Designing an antibody against an ATP synthase delta/epsilon subunit domain

An aspartate stands out at this site, sitting in a loop between another aspartate and an arginine, near strands that carry hydrophobic side chains. The target is the ATP synthase F1 complex delta/epsilon subunit N-terminal domain-containing protein from an unclassified Candidatus Omnitrophota organism. All structures and binding effects here are computed, not measured in a laboratory.

Target sequence: MFKVTLLTPKEQLYIGLALKVILPTQEGEITILDFHQPILSRLAQGVISVDDRWLFKIKDGIAQMSGLELLGMVET

Starting antibody Fv: VH: DVQLKQSGPGLVQPSQSLSITCTVSGFSLTSHSVHWVRQSPGKGLEWLGVIWLDGETRYNAAFISRLTISKDNSKSQVFFKMNSLQANDTGIYYCGRAYALARLDYWGQGTSVTVSS VL: DIQMTQTTSSLSASLGDRVTISCRASQDIDDFLNWYQQKPDGTVKLLIYYADNLQSGVPSRFSGSGSGTDYSLTISNLEQEDIATYFCQQGYTLPATFGGGTKLEIK

The two are predicted to dock like this:
């Protein structure tokens, strides 16, 4: 499990633990699991999925994975 | 090599229970959710329920009183049990691996279920 | 629940044809629309996800389009192996719901 924080300039979309996050990128969808290497990725228009259960449609954003924490700064 | 293999065909007497085991390979039940869908002459394709990565479930409201989905992650098995079957429950029952957005990217071969009188 | 409607239940076409199968949702599903192929033996494959993304391993003669409530699957250069029933499905909210299917036959 890792901590996930998804934010917009105005609100918190998700804060909690997760087993899997799927991020939309220009090269396609990428999957973040436990022990993922450090990554900084620009997000494309698409859908962020948390544990195949919570879905967040976004227009753009940036995601950073470091240690056991994923931080997403997105625009909806 | 993603595969979902379902238990053999089922002949079920009215009011009895249906049990199907979906054995998966090529992925972990801790990295993908599994959904159940049936196909019947009267209603076409119907979503029945899901079991998520952490073992939490959700069921179609029409089936919630008689449907149980569970899994054993270490055995790579998902279990489907539906009680009190009637003739209109006749159909083909599928398990499917989901990938975001209830996207069923791989399906089991289906289990043909006949509820005879 | 979101209702999915495929008004054409059966379609007949010739090899090499271009066919289009329509799907309508009872409300905006924001491109959360998948297309599946069910072969006569009952096997089911995902073709298109998120309205217009081609699933890996699916021939490029399949394509998806649409938005909001109206979506389409197009098969160009129809081949014998394309004899199947095609279903749309929304993944916007649970329960996931399916269209009634469109059976494609080669004449």

Numbering runs sequentially along each chain. At the start, heavy-chain Ser33, Trp52 and Leu53 surround that aspartate, target Asp52, while the light chain meets target Val47, Leu55 and Lys57. Each trial makes one substitution in the parent sequence, meaning the best design so far.

Trial 1. Does heavy-chain A98R, in CDR-H3, loosen the hold on the target? Result: yes, the predicted hold is reduced. Ala98 only grazes target Asp52. Arginine could in principle pair with that acid, but the variant has no reliable modelled position, so its contacts cannot explain the decline.

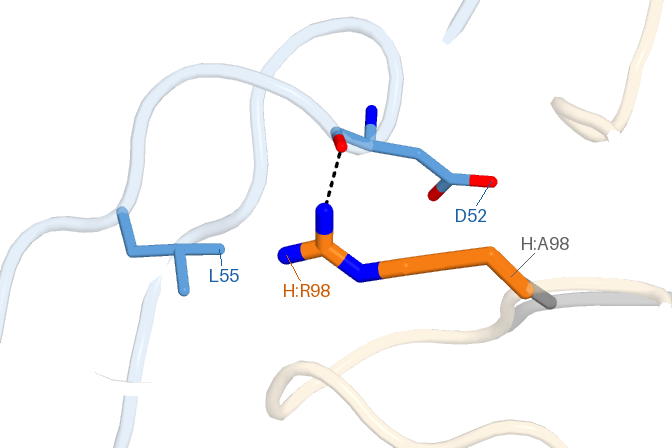
Heavy-chain A98R near target Asp52 and Leu55, with the old side chain gray, the new one orange and target residues blue. Here and below, any dashes link polar atoms that lie close in one sampled model; the description keeps to bonds found in a majority of the models.

Trial 2. If you try heavy-chain R58D, in CDR-H2, what would you anticipate? Result: a predicted improvement. Arg58 has no lasting target contact, whereas Asp58 forms a salt bridge with target Arg53. The complementary charge apparently outweighs the loss of heavy-chain Ser33's backbone hydrogen bond to target Asp52 and heavy-chain Arg103's salt bridge with target Glu29. R58D joins the parent sequence.

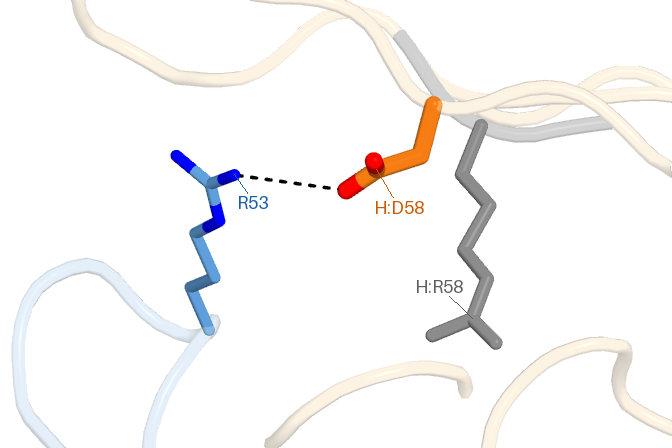
Heavy-chain R58D with target Arg53.

Trial 3. Does heavy-chain A100L, in CDR-H3, bind more strongly than the parent sequence? Result: no, predicted binding is about the same. Ala100 brushes target Ser49, Asp52 and Leu55. Leucine rests against Ser49 and Leu55 and makes a backbone hydrogen bond to Asp52, yet these extra contacts bring no clear gain. Alanine stays.

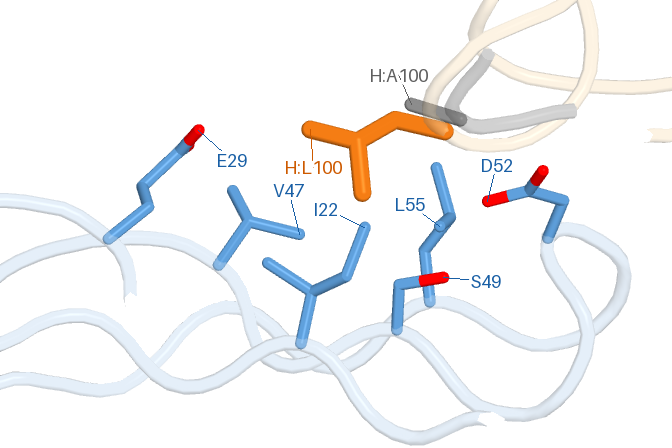
Heavy-chain A100L with target Ile22, Glu29, Val47, Ser49, Asp52 and Leu55.

Trial 4. Does heavy-chain A100Y weaken the grip? Result: no, the modelled grip becomes firmer. Tyrosine lies against the target residues that alanine only skims and also reaches Val47, so a broad ring probably covers this surface better than alanine or leucine. Heavy-chain Ser33 gains hydrogen bonds to target Asp52, while heavy-chain Leu101 loses contact with target Arg53. A100Y is carried forward.

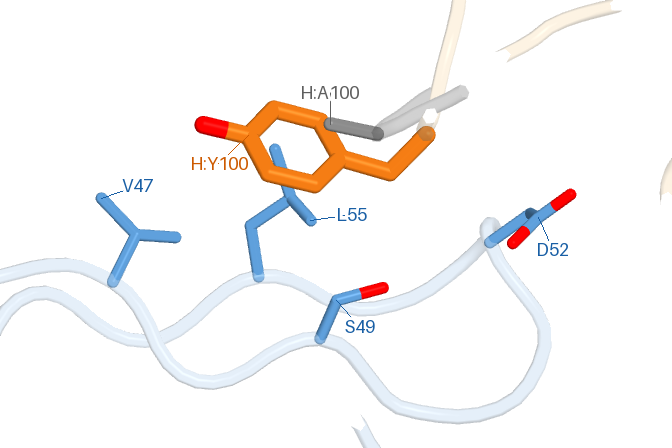
Heavy-chain A100Y with target Val47, Ser49, Asp52 and Leu55.

Trial 5. What would you expect from heavy-chain L101E, next along CDR-H3? Result: a large predicted decline. Leu101 leans on target Leu55 and shares a backbone-to-backbone hydrogen bond with target Asp52. The variant cannot be placed with confidence, but a charged side chain plausibly suits that hydrophobic neighbour poorly.

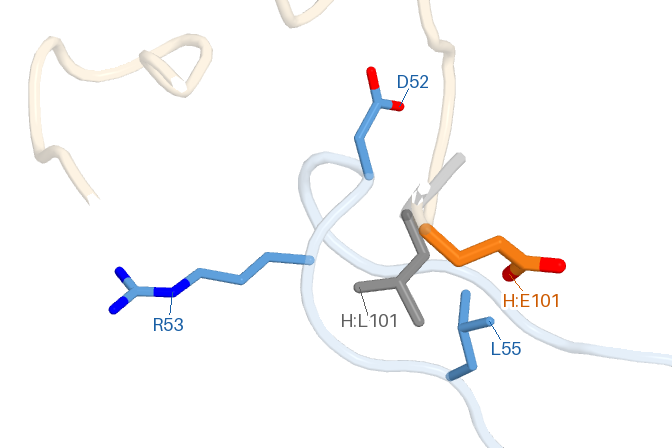
Heavy-chain L101E, overlaid on the earlier design's pose, with target Asp52, Arg53 and Leu55.

Trial 6. Does heavy-chain W52D, in CDR-H2, strengthen binding? Result: no, predicted binding weakens sharply. The tryptophan ring lies against target Asp52 and Arg53. How the variant sits is uncertain, though aspartate probably offers too little surface to replace the ring.

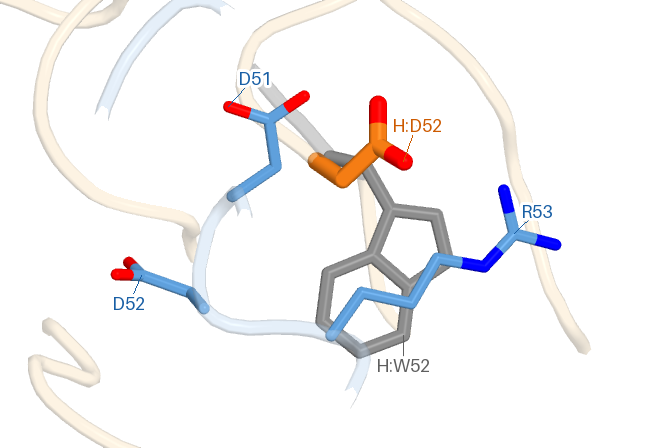
Heavy-chain W52D, overlaid on the earlier design's pose, with target Asp51, Asp52 and Arg53.

Trial 7. Does light-chain D30W, in CDR-L1, reduce the hold? Result: yes, the computed hold is greatly reduced. Asp30 nestles against target Lys57 and forms a salt bridge with it. No dependable arrangement emerges for the variant, but tryptophan cannot supply that charge pairing, which may explain the loss.

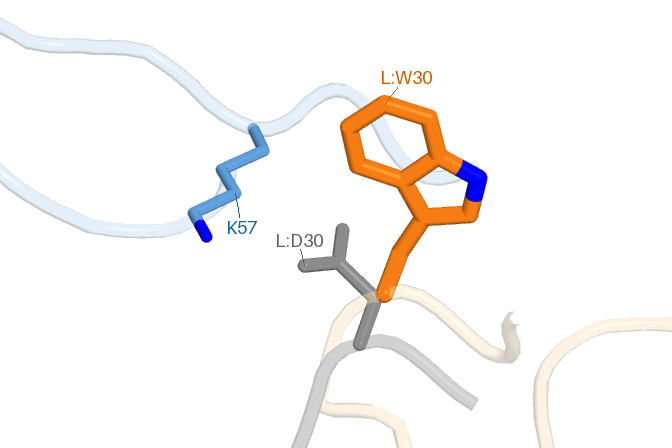
Light-chain D30W with target Lys57.

Trial 8. What outcome would you anticipate for heavy-chain S33N, in CDR-H1? Result: a steep predicted decline. Ser33 hydrogen-bonds to target Asp52, whereas asparagine only grazes Asp51 and Asp52. Heavy-chain Leu53 loses contact with Asp52, and heavy-chain Tyr100 replaces Tyr99 as the hydrogen-bond partner of target Glu29. The larger side chain may unsettle the fit around the loop.

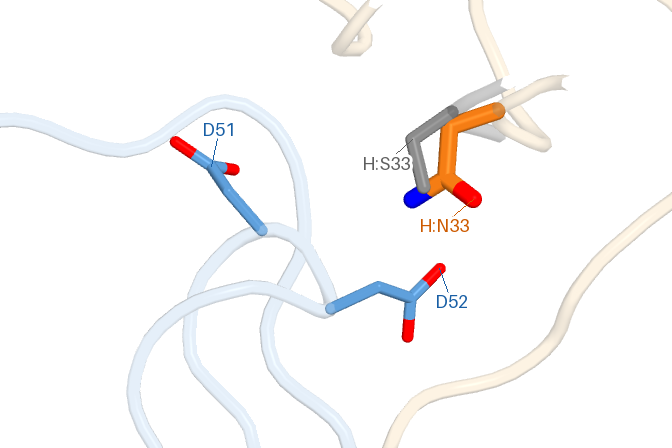
Heavy-chain S33N with target Asp51 and Asp52.

Trial 9. Does heavy-chain S31D, also in CDR-H1, outperform the parent sequence? Result: no, modelled binding weakens. Serine and aspartate make the same backbone hydrogen bond to target Lys20, and the new charge finds no salt bridge. Heavy-chain Ser33 loses a hydrogen bond to target Asp52, so the cost may be indirect.

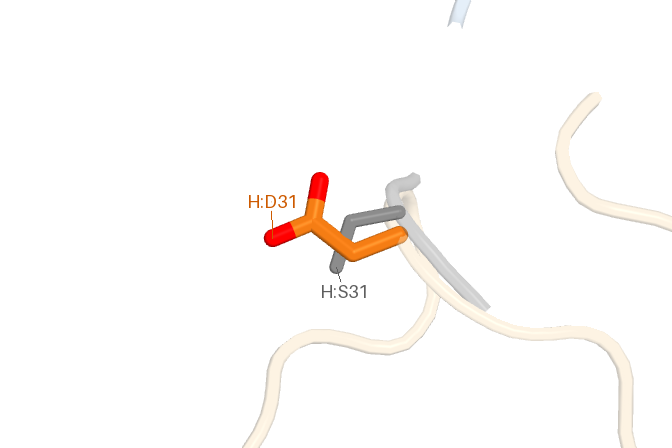
Heavy-chain S31D, with no target residue close enough to be drawn.

Trial 10. Does heavy-chain D58K loosen the hold? Result: yes, the predicted hold is far weaker. The salt bridge with target Arg53 disappears, and lysine, like the original arginine, finds no stable partner. Heavy-chain Trp52 also loses contact with target Asp52. A positive charge seems ill suited to facing Arg53.

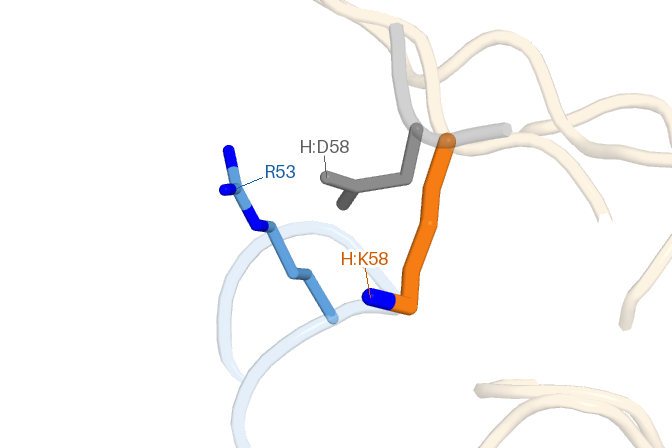
Heavy-chain D58K with target Arg53.

Trial 11. If you try heavy-chain W52H, what happens to binding? Result: a large computed decline. Histidine keeps tryptophan's contact with target Arg53 but gives up Asp52, and heavy-chain Ser33 no longer hydrogen-bonds to that aspartate. Together with W52D, this suggests that the position needs a large ring spanning both target residues.

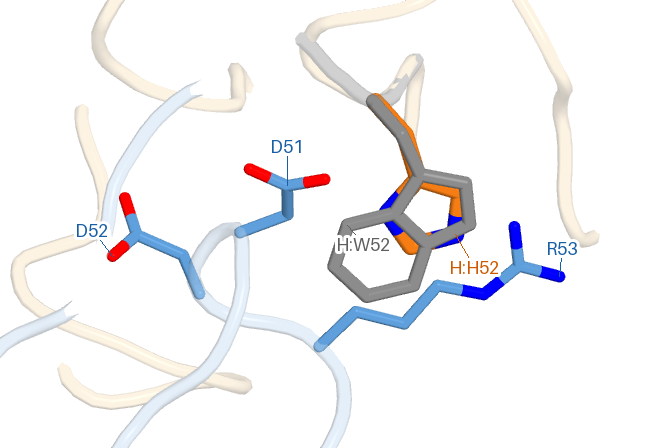
Heavy-chain W52H with target Asp51, Asp52 and Arg53.

Trial 12. Does heavy-chain S33D bring stronger binding? Result: no, predicted binding is much weaker. In place of serine's hydrogen bonds, aspartate presses a like charge against target Asp52. Heavy-chain Trp52 and Leu53 lose contact with Asp52, and Leu53 with target Asp51 too. Repulsion probably contributes, but neutral asparagine also fares badly, so size may matter as well.

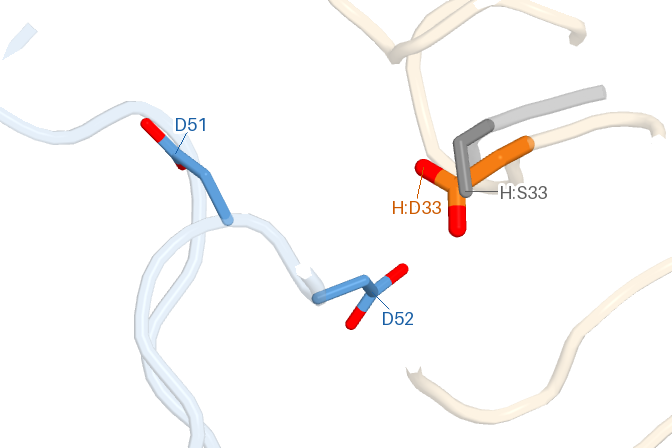
Heavy-chain S33D with target Asp51 and Asp52.

Trial 13. Does heavy-chain Y99E, in CDR-H3, weaken the grip? Result: no, the predicted grip tightens. Tyr99 touches target Ile22 and hydrogen-bonds to Glu29; glutamate instead forms a salt bridge with target Lys20 and rests against Asp52. Heavy-chain Tyr100 leaves Asp52 and takes over the Ile22 and Glu29 contacts, while heavy-chain Leu101 regains target Arg53. Adding a charge pair while keeping the old partners engaged seems to outweigh losing heavy-chain Ser33's hydrogen bonds to Asp52. Y99E enters the parent sequence.

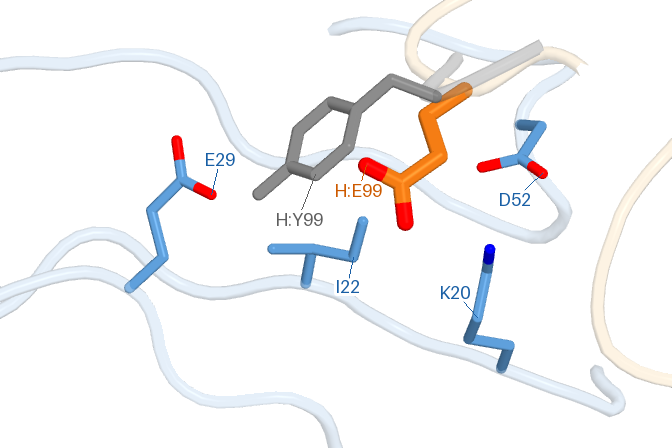
Heavy-chain Y99E with target Lys20, Ile22, Glu29 and Asp52.

Trial 14. What would you anticipate for heavy-chain L101E in this new parent sequence? Result: again, a large predicted decline. Leucine lies against target Arg53 and Leu55 and keeps its backbone bond to Asp52, but glutamate merely skims Asp52 and Leu55. Heavy-chain Tyr100 replaces Glu99 against Asp52, and light-chain Tyr50 loses a hydrogen bond to target Lys57. Hydrophobic packing appears to matter here in either background.

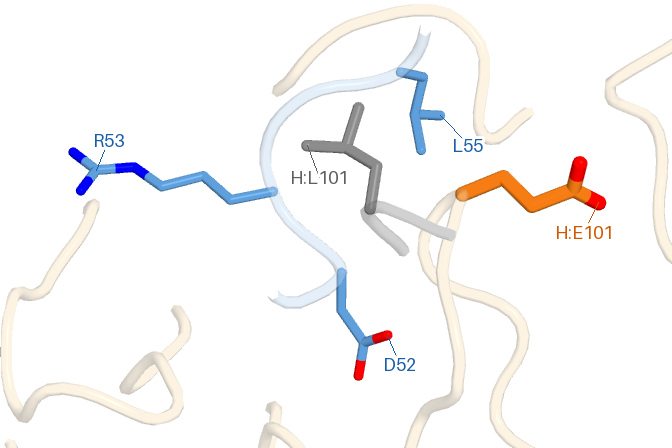
Heavy-chain L101E with target Asp52, Arg53 and Leu55.

Trial 15. Does heavy-chain S31D strengthen binding now that Glu99 is present? Result: no, computed binding roughly matches the parent sequence. The backbone hydrogen bond to target Lys20 persists. Heavy-chain Glu99 loses target Lys20 and Asp52, while light-chain Asp31 gains a salt bridge with target Lys57, changes that may cancel out. Serine stays.

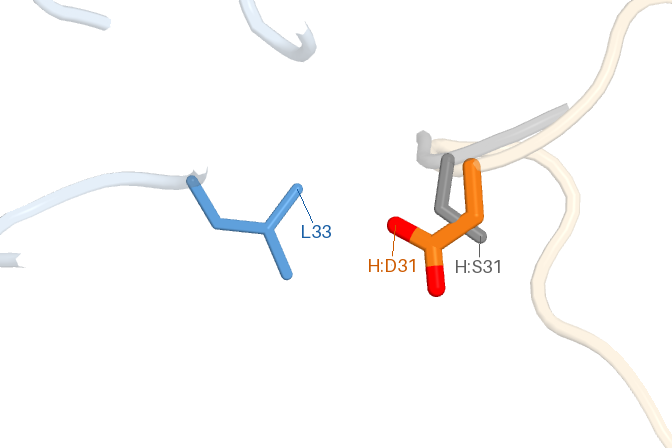
Heavy-chain S31D with target Leu33.

Trial 16. Does heavy-chain D58H reduce the hold? Result: yes, the predicted hold falls steeply. Histidine makes no persistent contact in place of the salt bridge with target Arg53, and light-chain Tyr50 loses its hydrogen bond to target Lys57. Since this mostly neutral residue also falls short, the negative charge itself probably matters.

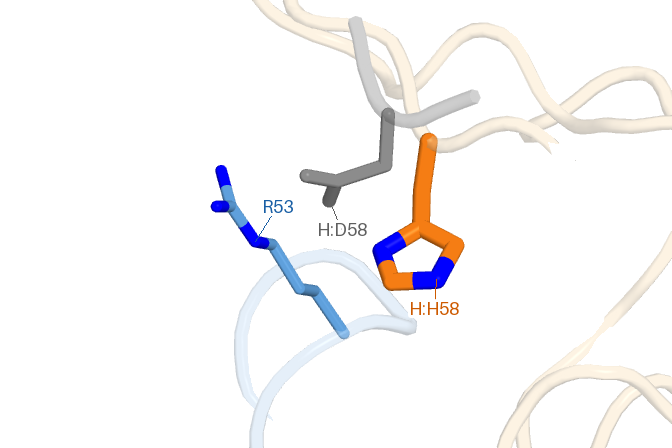
Heavy-chain D58H with target Arg53.

The best design carries heavy-chain R58D+Y99E+A100Y. It is predicted to bind far better than the start, with a confidently modelled interface.

Final sequence: VH: DVQLKQSGPGLVQPSQSLSITCTVSGFSLTSHSVHWVRQSPGKGLEWLGVIWLDGETDYNAAFISRLTISKDNSKSQVFFKMNSLQANDTGIYYCGRAEYLARLDYWGQGTSVTVSS VL: DIQMTQTTSSLSASLGDRVTISCRASQDIDDFLNWYQQKPDGTVKLLIYYADNLQSGVPSRFSGSGSGTDYSLTISNLEQEDIATYFCQQGYTLPATFGGGTKLEIK

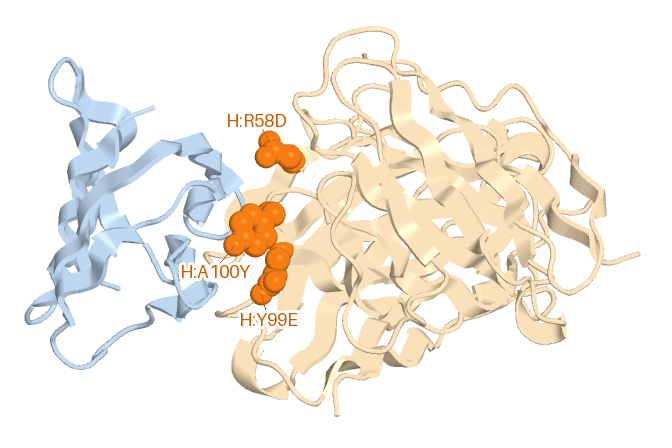
The final complex, with the target pale blue, the binder pale orange and side chains that differ from the start as orange spheres.

The predictions favor acids opposite the target's basic residues: heavy-chain Asp58 for Arg53, heavy-chain Glu99 for Lys20 and light-chain Asp30 for Lys57. They also favor a broad ring, heavy-chain Tyr100, across target Ile22, Val47, Ser49 and Leu55, with a hydrogen bond to Glu29. Light-chain Phe32 and Tyr50 add aromatic cover, though neither is varied here.

Around target Asp52, the preference is for large aromatic Trp52, hydrophobic Leu101 and small Ser33 on the heavy chain, even though Ser33's hydrogen bonds are absent from the final model. The predictions argue against acids at those positions, histidine at heavy-chain 52, asparagine at heavy-chain 33, arginine at heavy-chain 98, basic residues or histidine at heavy-chain 58, and tryptophan at light-chain 30. An acid at heavy-chain 31 is at best neutral, so added negative charge seems to pay only where it reaches a positive partner.